Biochemist: Which surface of the Bacillus subtilis lipoprotein YybP does this antibody Fv cover?

The target is: CGMLDQVNDGLNYTSEAAGYVEKVKTFAEEAPELAEKAVNDTEAKEKLEAQLESIQKAAADFNELTPPDAAAEIHRTIQEHNETLQKSAEDVLKQAEEGKVSLKELEQSDLVQNAKQITDVMGQIEKLGE

The starting design is: VH: QVQLVQSGAEVKKPGASVKVSCKASGYTFTDYYINWMRQAPGQGLEWMGWISPYDGETTYADKFQGRVTFTLDTSISTAYMELSRLRSDDTAVYYCARSPKTGELPGLPFDIWGQGTLVTVSS VL: DVVMTQSPLSLPVTLGQPASISCRSSQSLRYSLIVHLLHWYLQKPGQSPQLLIYLAILRVSGVPDRFSGSGSGTDFTLKISRVEAEDVGVYYCMQTLQNPATFGQGTKLEIK

Structural biologist: A largely helical patch formed by both ends of the target sequence and a loop between them, although the starting Fv has no reliable placement. All structures and outcomes here are predicted by computation, not measured. Binder residues are marked heavy or light, and numbering is sequential along each chain.

Biochemist: What does the first trial, light p.Ile57Phe, do?

Structural biologist: Predicted binding stays about the same. CDR-L2 trades a branched side chain for an aromatic ring, but the pose remains uncertain.

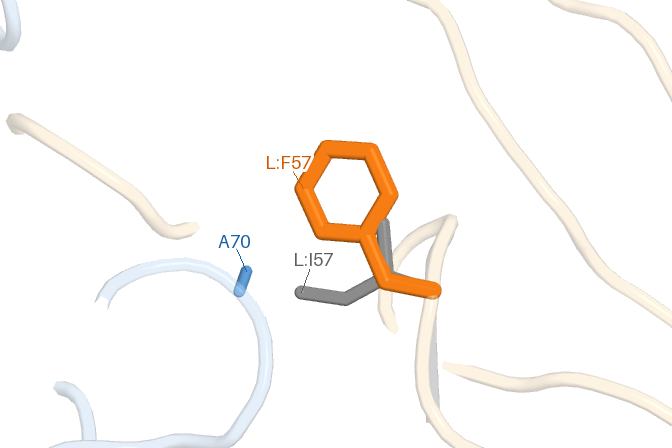
Light p.Ile57Phe near target Ala70, with the old side chain gray, the new one orange and the target residue blue. The close-ups each come from a single predicted structure, whose polar contacts are dashed; the text follows the consensus of the predictions, so the two can differ.

Biochemist: And light p.Leu33Thr + p.Val35Ile?

Structural biologist: The calculation is indifferent. In CDR-L1, one side chain becomes smaller and polar while the other gains a carbon, without settling the pose.

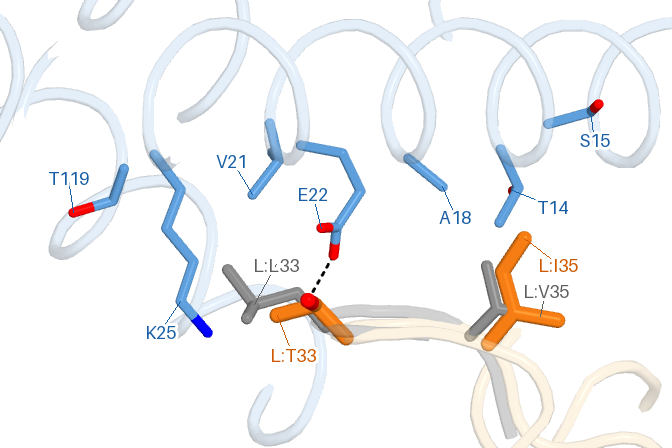
Light p.Leu33Thr + p.Val35Ile near target Thr14, Ala18, Val21 and Glu22.

Biochemist: What about light p.Val35Ser + p.Val60Tyr?

Structural biologist: That pair is predicted to bind worse. Without dependable contacts, I cannot separate the polar serine in CDR-L1 from the bulky tyrosine in CDR-L2.

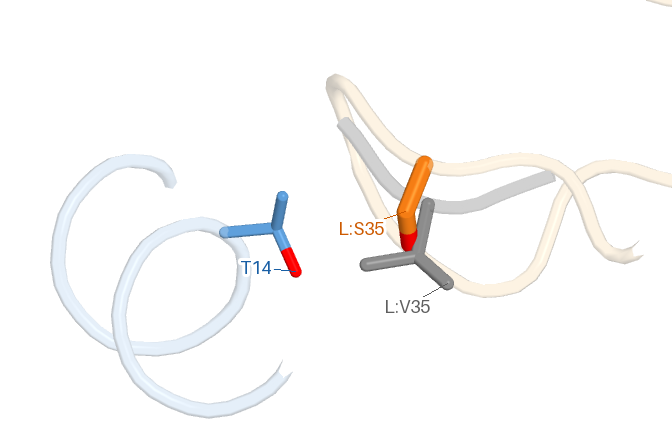
Light p.Val35Ser near target Thr14.

Biochemist: And light p.Leu33Thr alone?

Structural biologist: It is computed to be unfavorable. Since it is neutral alongside light Ile35, that isoleucine may offset a cost, though no trustworthy pose shows how.

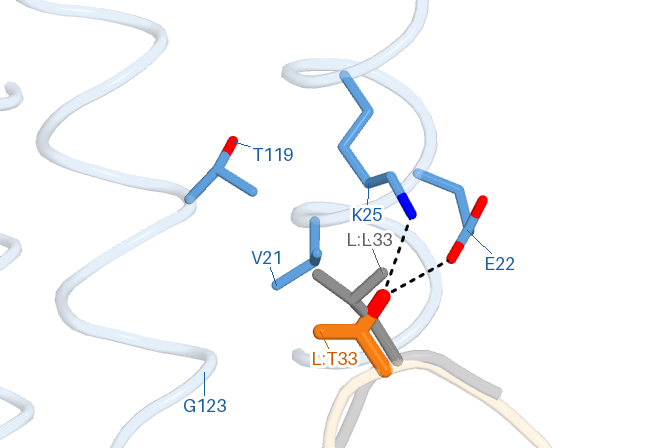
Light p.Leu33Thr near target Val21, Glu22 and Lys25.

Biochemist: How does heavy p.Pro100Tyr + p.Leu105Gly fare?

Structural biologist: The calculation disfavors it. Removing a proline and adding a glycine might loosen CDR-H3, but the structure is too uncertain to tell.

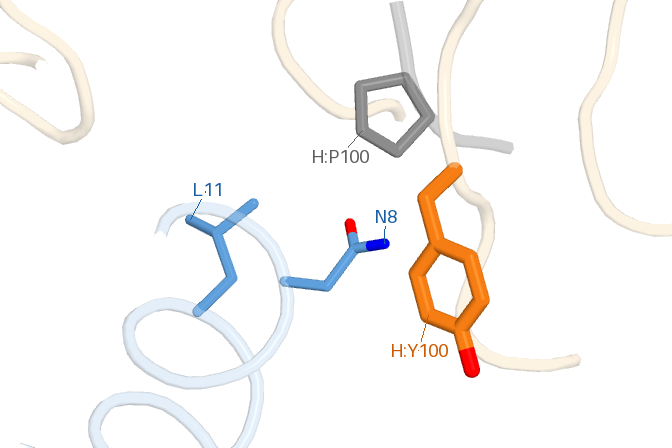
Heavy p.Pro100Tyr near target Asn8 and Leu11.

Biochemist: What about heavy p.Thr102Asn?

Structural biologist: The prediction hardly moves. An amide replaces a hydroxyl, keeping this CDR-H3 position polar, and the placement stays unresolved.

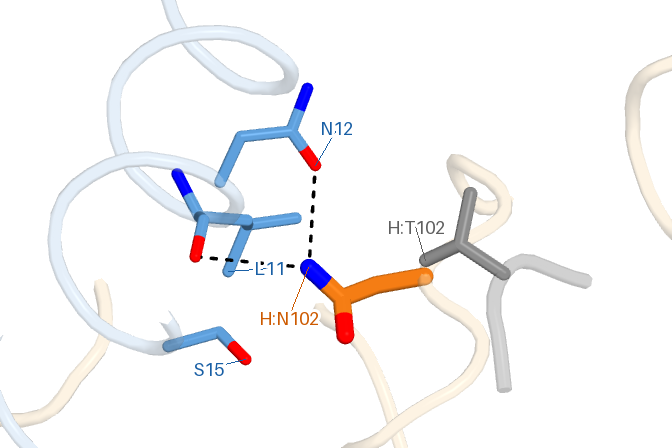
Heavy p.Thr102Asn near target Leu11, Asn12 and Ser15.

Biochemist: And heavy p.Glu104Phe?

Structural biologist: It is computed to be roughly neutral. Exchanging a negative charge for a hydrophobic ring yields no dependable interface.

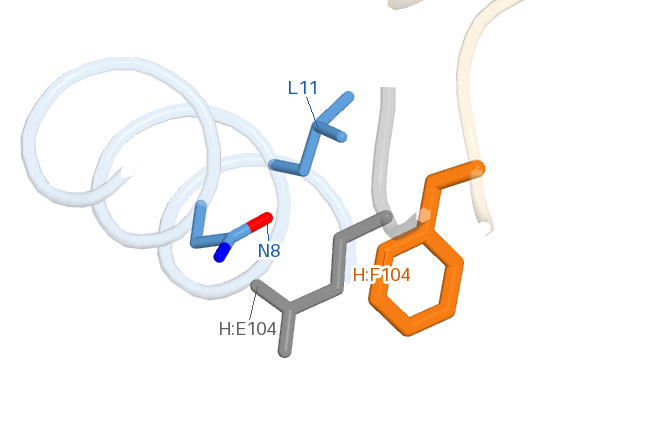
Heavy p.Glu104Phe near target Asn8 and Leu11.

Biochemist: What does heavy p.Leu108Met do?

Structural biologist: It is probably disfavored by the calculation. Methionine is similarly bulky but more flexible, and no reliable contacts explain the result. The starting Fv remains the best design so far.

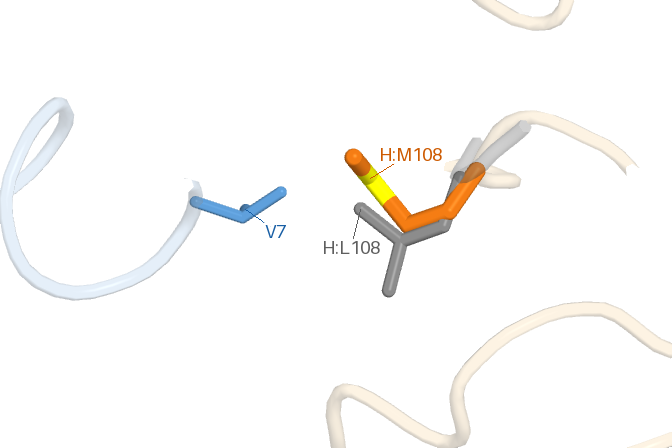
Heavy p.Leu108Met near target Val7.

Biochemist: And heavy p.Thr102Asn + heavy p.Leu105Ile + light p.Leu33Thr + light p.Ile57Phe?

Structural biologist: This combination is predicted to bind slightly better, and all four substitutions carry forward. A pose now emerges. Light Phe57 rests against target Ile125 and Glu126, heavy Ile105 meets target Ser15, and light Thr33 grazes target Val21, Glu22 and Glu126. Heavy Asn102 has no consistent partner. Three of these are neutral or unfavorable alone, but heavy Ile105 is never isolated, so the credit belongs to the set.

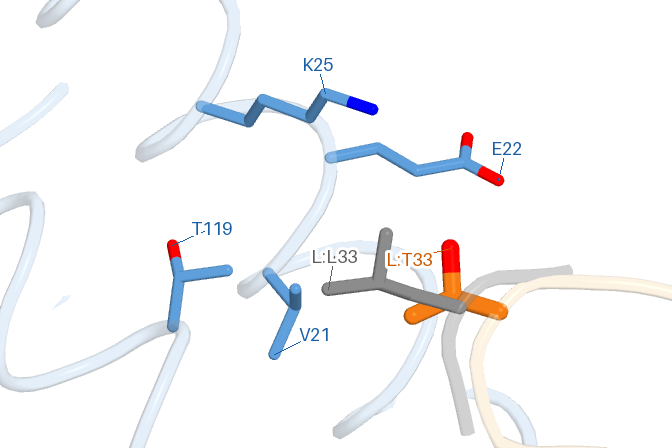
Light p.Leu33Thr near target Val21, Glu22, Lys25 and Thr119.

Biochemist: From there, what about light p.Phe57Tyr?

Structural biologist: Predicted binding is much the same, so phenylalanine stays. Tyrosine keeps the contacts with target Ile125 and Glu126 and reaches Leu128. Elsewhere, hydrogen bonds form to target Asp5 and Asn8 while some packing is lost, perhaps an even trade.

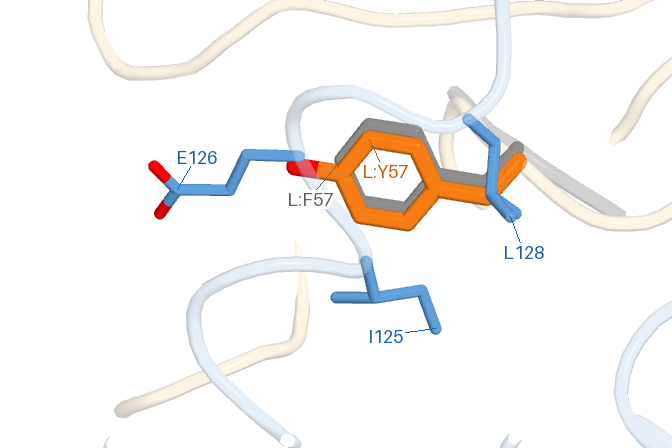
Light p.Phe57Tyr near target Ile125, Glu126 and Leu128.

Biochemist: And heavy p.Pro106Tyr?

Structural biologist: The calculation shows no real preference, and proline stays. It has no persistent target contact to lose, though the pose becomes uncertain with tyrosine.

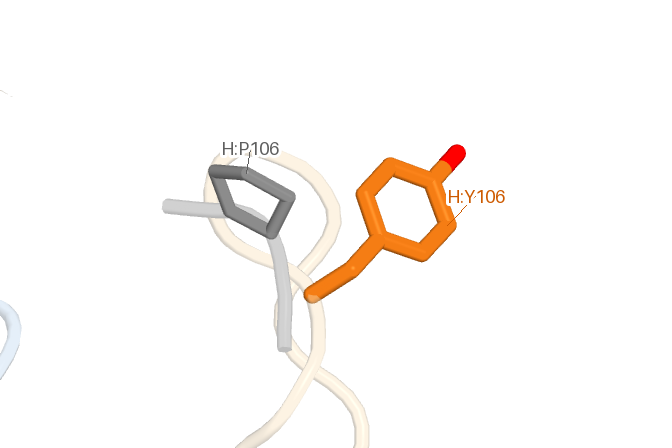
Heavy p.Pro106Tyr, with no target residue close enough to draw.

Biochemist: How about light p.Val60Ser?

Structural biologist: That design is predicted to bind worse. Light Val60 lies against target Gln6, and with serine the placement is unreliable. A small hydroxyl side chain may offer too little nonpolar surface there.

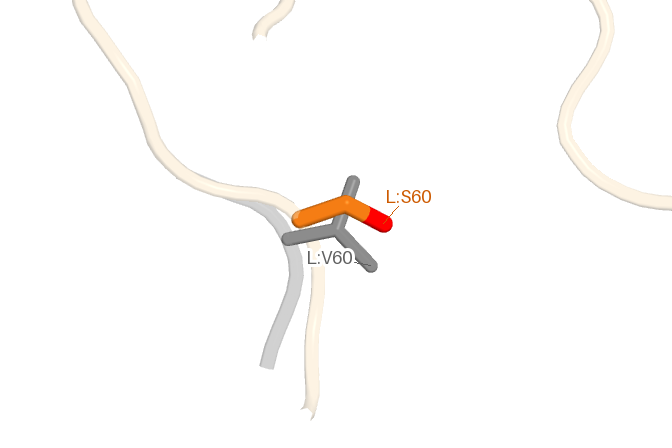
Light p.Val60Ser, with no target residue within drawing range.

Biochemist: And light p.Phe57Lys?

Structural biologist: It is computed to be unfavorable. The ring against target Ile125 and Glu126 is gone, and no clear pose remains. Lysine could in principle pair with that glutamate, but the tolerance for tyrosine suggests that a broad packing surface matters more than charge.

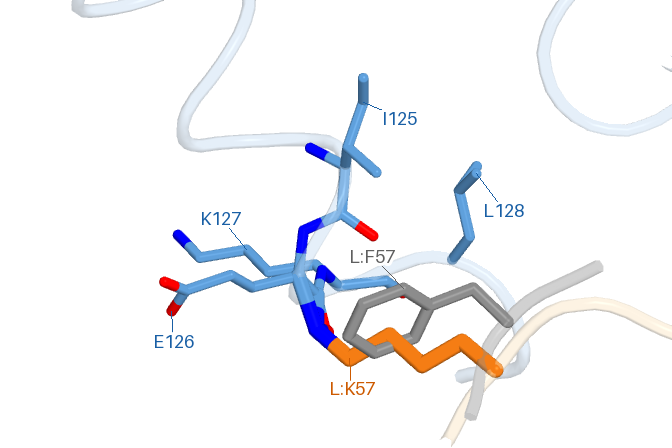
Light p.Phe57Lys near target Ile125, Glu126, Lys127 and Leu128.

Biochemist: What does heavy p.Pro100Val do?

Structural biologist: The calculation slightly favors it, making this the best design so far. Proline contacts target Val7 and Leu11, whereas valine contacts Asn8 and Leu11. Heavy Tyr32 loses a hydrogen bond to the backbone of target Leu4, but a compact hydrophobic residue with a freer backbone may fit this helix well enough to compensate.

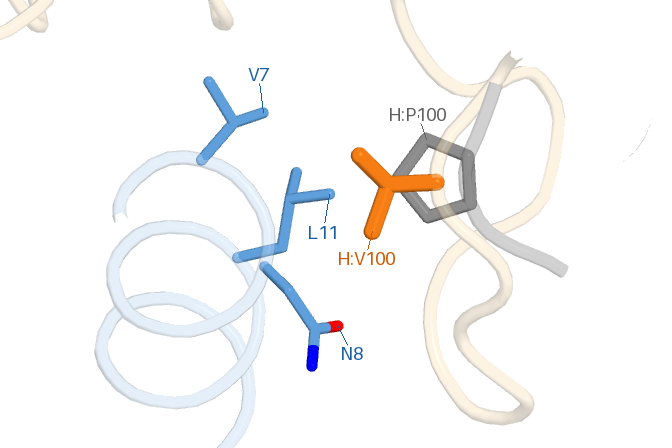
Heavy p.Pro100Val near target Val7, Asn8 and Leu11.

Biochemist: And heavy p.Val100Arg + heavy p.Asn102Arg + light p.Ile34Leu + light p.Tyr54Trp?

Structural biologist: It is predicted to bind far worse, with no dependable pose. Beforehand, heavy Val100 and, more loosely, heavy Asn102 meet target Asn8 and Leu11. Light Ile34 nestles among target Thr14, Ala18, Met122 and Ile125, while light Tyr54, in the framework, covers target Val7, Gly10 and Leu11. Two long cations, shifted branching and a larger ring may disrupt this largely nonpolar fit, but no single substitution can be blamed.

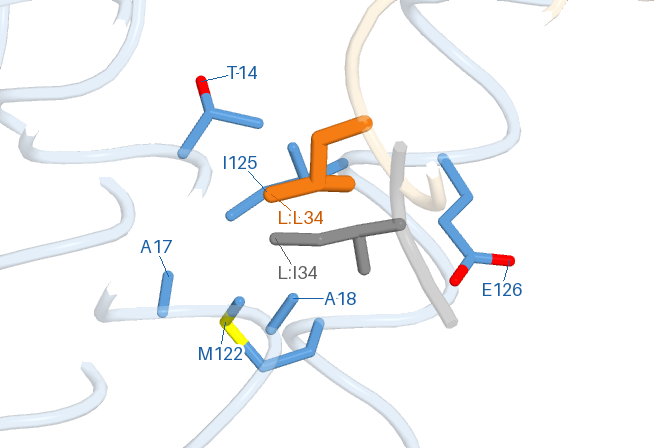
Light p.Ile34Leu near target Thr14, Ala18, Met122 and Ile125.

Biochemist: What about light p.Arg30Lys + p.Val35Ile?

Structural biologist: The pair is computed to be slightly favorable, and both are kept. Light Arg30 forms a salt bridge with target Glu126 that lysine does not maintain. Light Val35 only brushes target Thr14 and Ala18, whereas the longer isoleucine sits against them. Light Leu51 and Leu58 also gain contacts with target Val7 and Ile125, respectively. Better packing plausibly outweighs the lost charge pair.

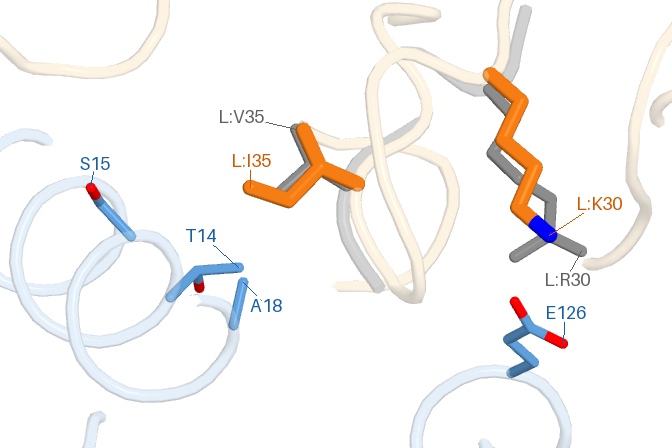
Light p.Arg30Lys + p.Val35Ile with target Thr14, Ser15, Ala18 and Glu126.

Biochemist: And heavy p.Glu104Tyr?

Structural biologist: The calculation disfavors it. Glutamate hydrogen-bonds to target Ser15, while tyrosine touches it without that bond. This loss may matter in the present pose, since phenylalanine is neutral in the poorly placed starting design. Other contacts shift too, including a lost hydrogen bond from light Ser68 to target Gly129.

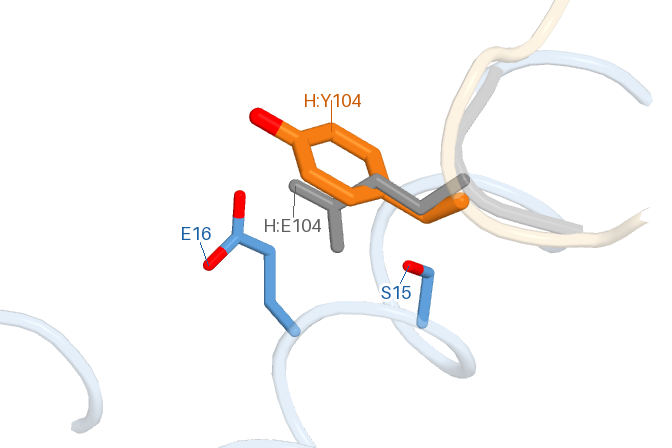
Heavy p.Glu104Tyr near target Ser15 and Glu16.

Biochemist: How does light p.Val60Leu fare?

Structural biologist: Predicted binding is essentially level, so valine stays. Leucine meets target Gln6 more fully than valine, which now only skims Gln6 and Val7, but the heavy chain both gains and loses contacts.

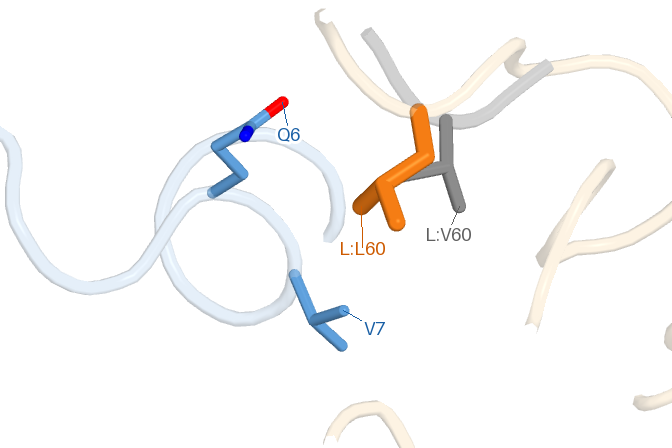
Light p.Val60Leu near target Gln6 and Val7.

Biochemist: And heavy p.Leu108Gly?

Structural biologist: That design is predicted to bind far better, and glycine is kept. Leucine presses against target Leu11, which glycine scarcely reaches, and light Tyr54 also loses contact with that residue. Meanwhile, heavy Pro109 gains contact with target Val7, and light Ser61 hydrogen-bonds to target Asp69. Less bulk or more backbone freedom may let CDR-H3 settle, consistent with methionine's probable cost earlier. The contacts alone do not explain so large a gain.

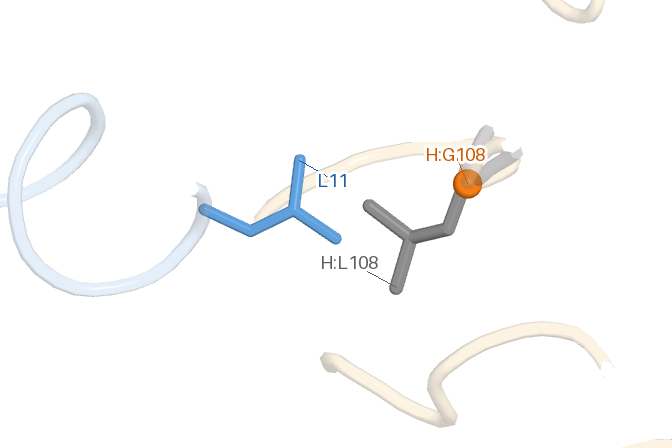
Heavy p.Leu108Gly near target Leu11.

Biochemist: Which design is best overall?

Structural biologist: That one, carrying heavy p.Pro100Val + p.Thr102Asn + p.Leu105Ile + p.Leu108Gly and light p.Arg30Lys + p.Leu33Thr + p.Val35Ile + p.Ile57Phe. It is predicted to bind far better than the start, with moderate confidence in its interface.

Its sequence is: VH: QVQLVQSGAEVKKPGASVKVSCKASGYTFTDYYINWMRQAPGQGLEWMGWISPYDGETTYADKFQGRVTFTLDTSISTAYMELSRLRSDDTAVYYCARSVKNGEIPGGPFDIWGQGTLVTVSS VL: DVVMTQSPLSLPVTLGQPASISCRSSQSLKYSTIIHLLHWYLQKPGQSPQLLIYLAFLRVSGVPDRFSGSGSGTDFTLKISRVEAEDVGVYYCMQTLQNPATFGQGTKLEIK

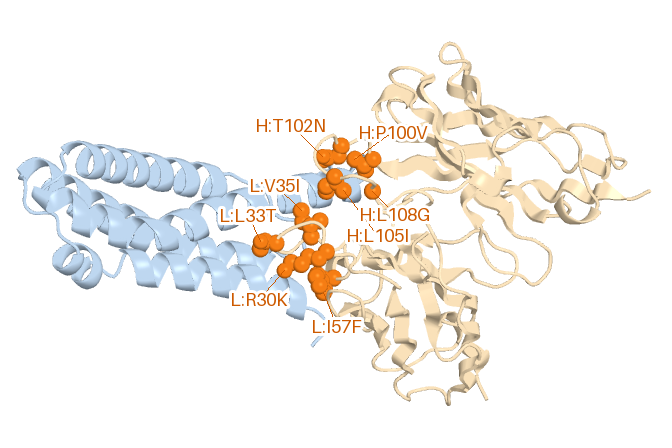
The final complex, with the target pale blue, the binder pale orange and side chains that differ from the start as orange spheres.

Biochemist: So what does this target want from a binder?

Structural biologist: The predictions favor closely fitted hydrophobic side chains along its helices. Heavy Val100, Ile105 and Pro109 gather around target Leu11, with light Tyr54 over target Val7 and Gly10. Light Ile34 and Ile35 cover target Thr14 and Ala18, and an aromatic ring at light 57 lies against target Ile125 and Glu126. Valine or leucine suits light 60, and glycine at heavy 108 gives the clearest single computed gain.

Polar partners border that core. In the modelled complex, heavy Tyr32, heavy Asn102, light Thr33 and light Ser61 hydrogen-bond to target Asp5, Asn12, Glu22 and Asp69, respectively, though the worth of each bond is unproven.

The predictions argue against lysine at light 57, serine at light 60, tyrosine at heavy 104, and combining added charge with bulk in the core. On this surface, they seem to favor fit over size.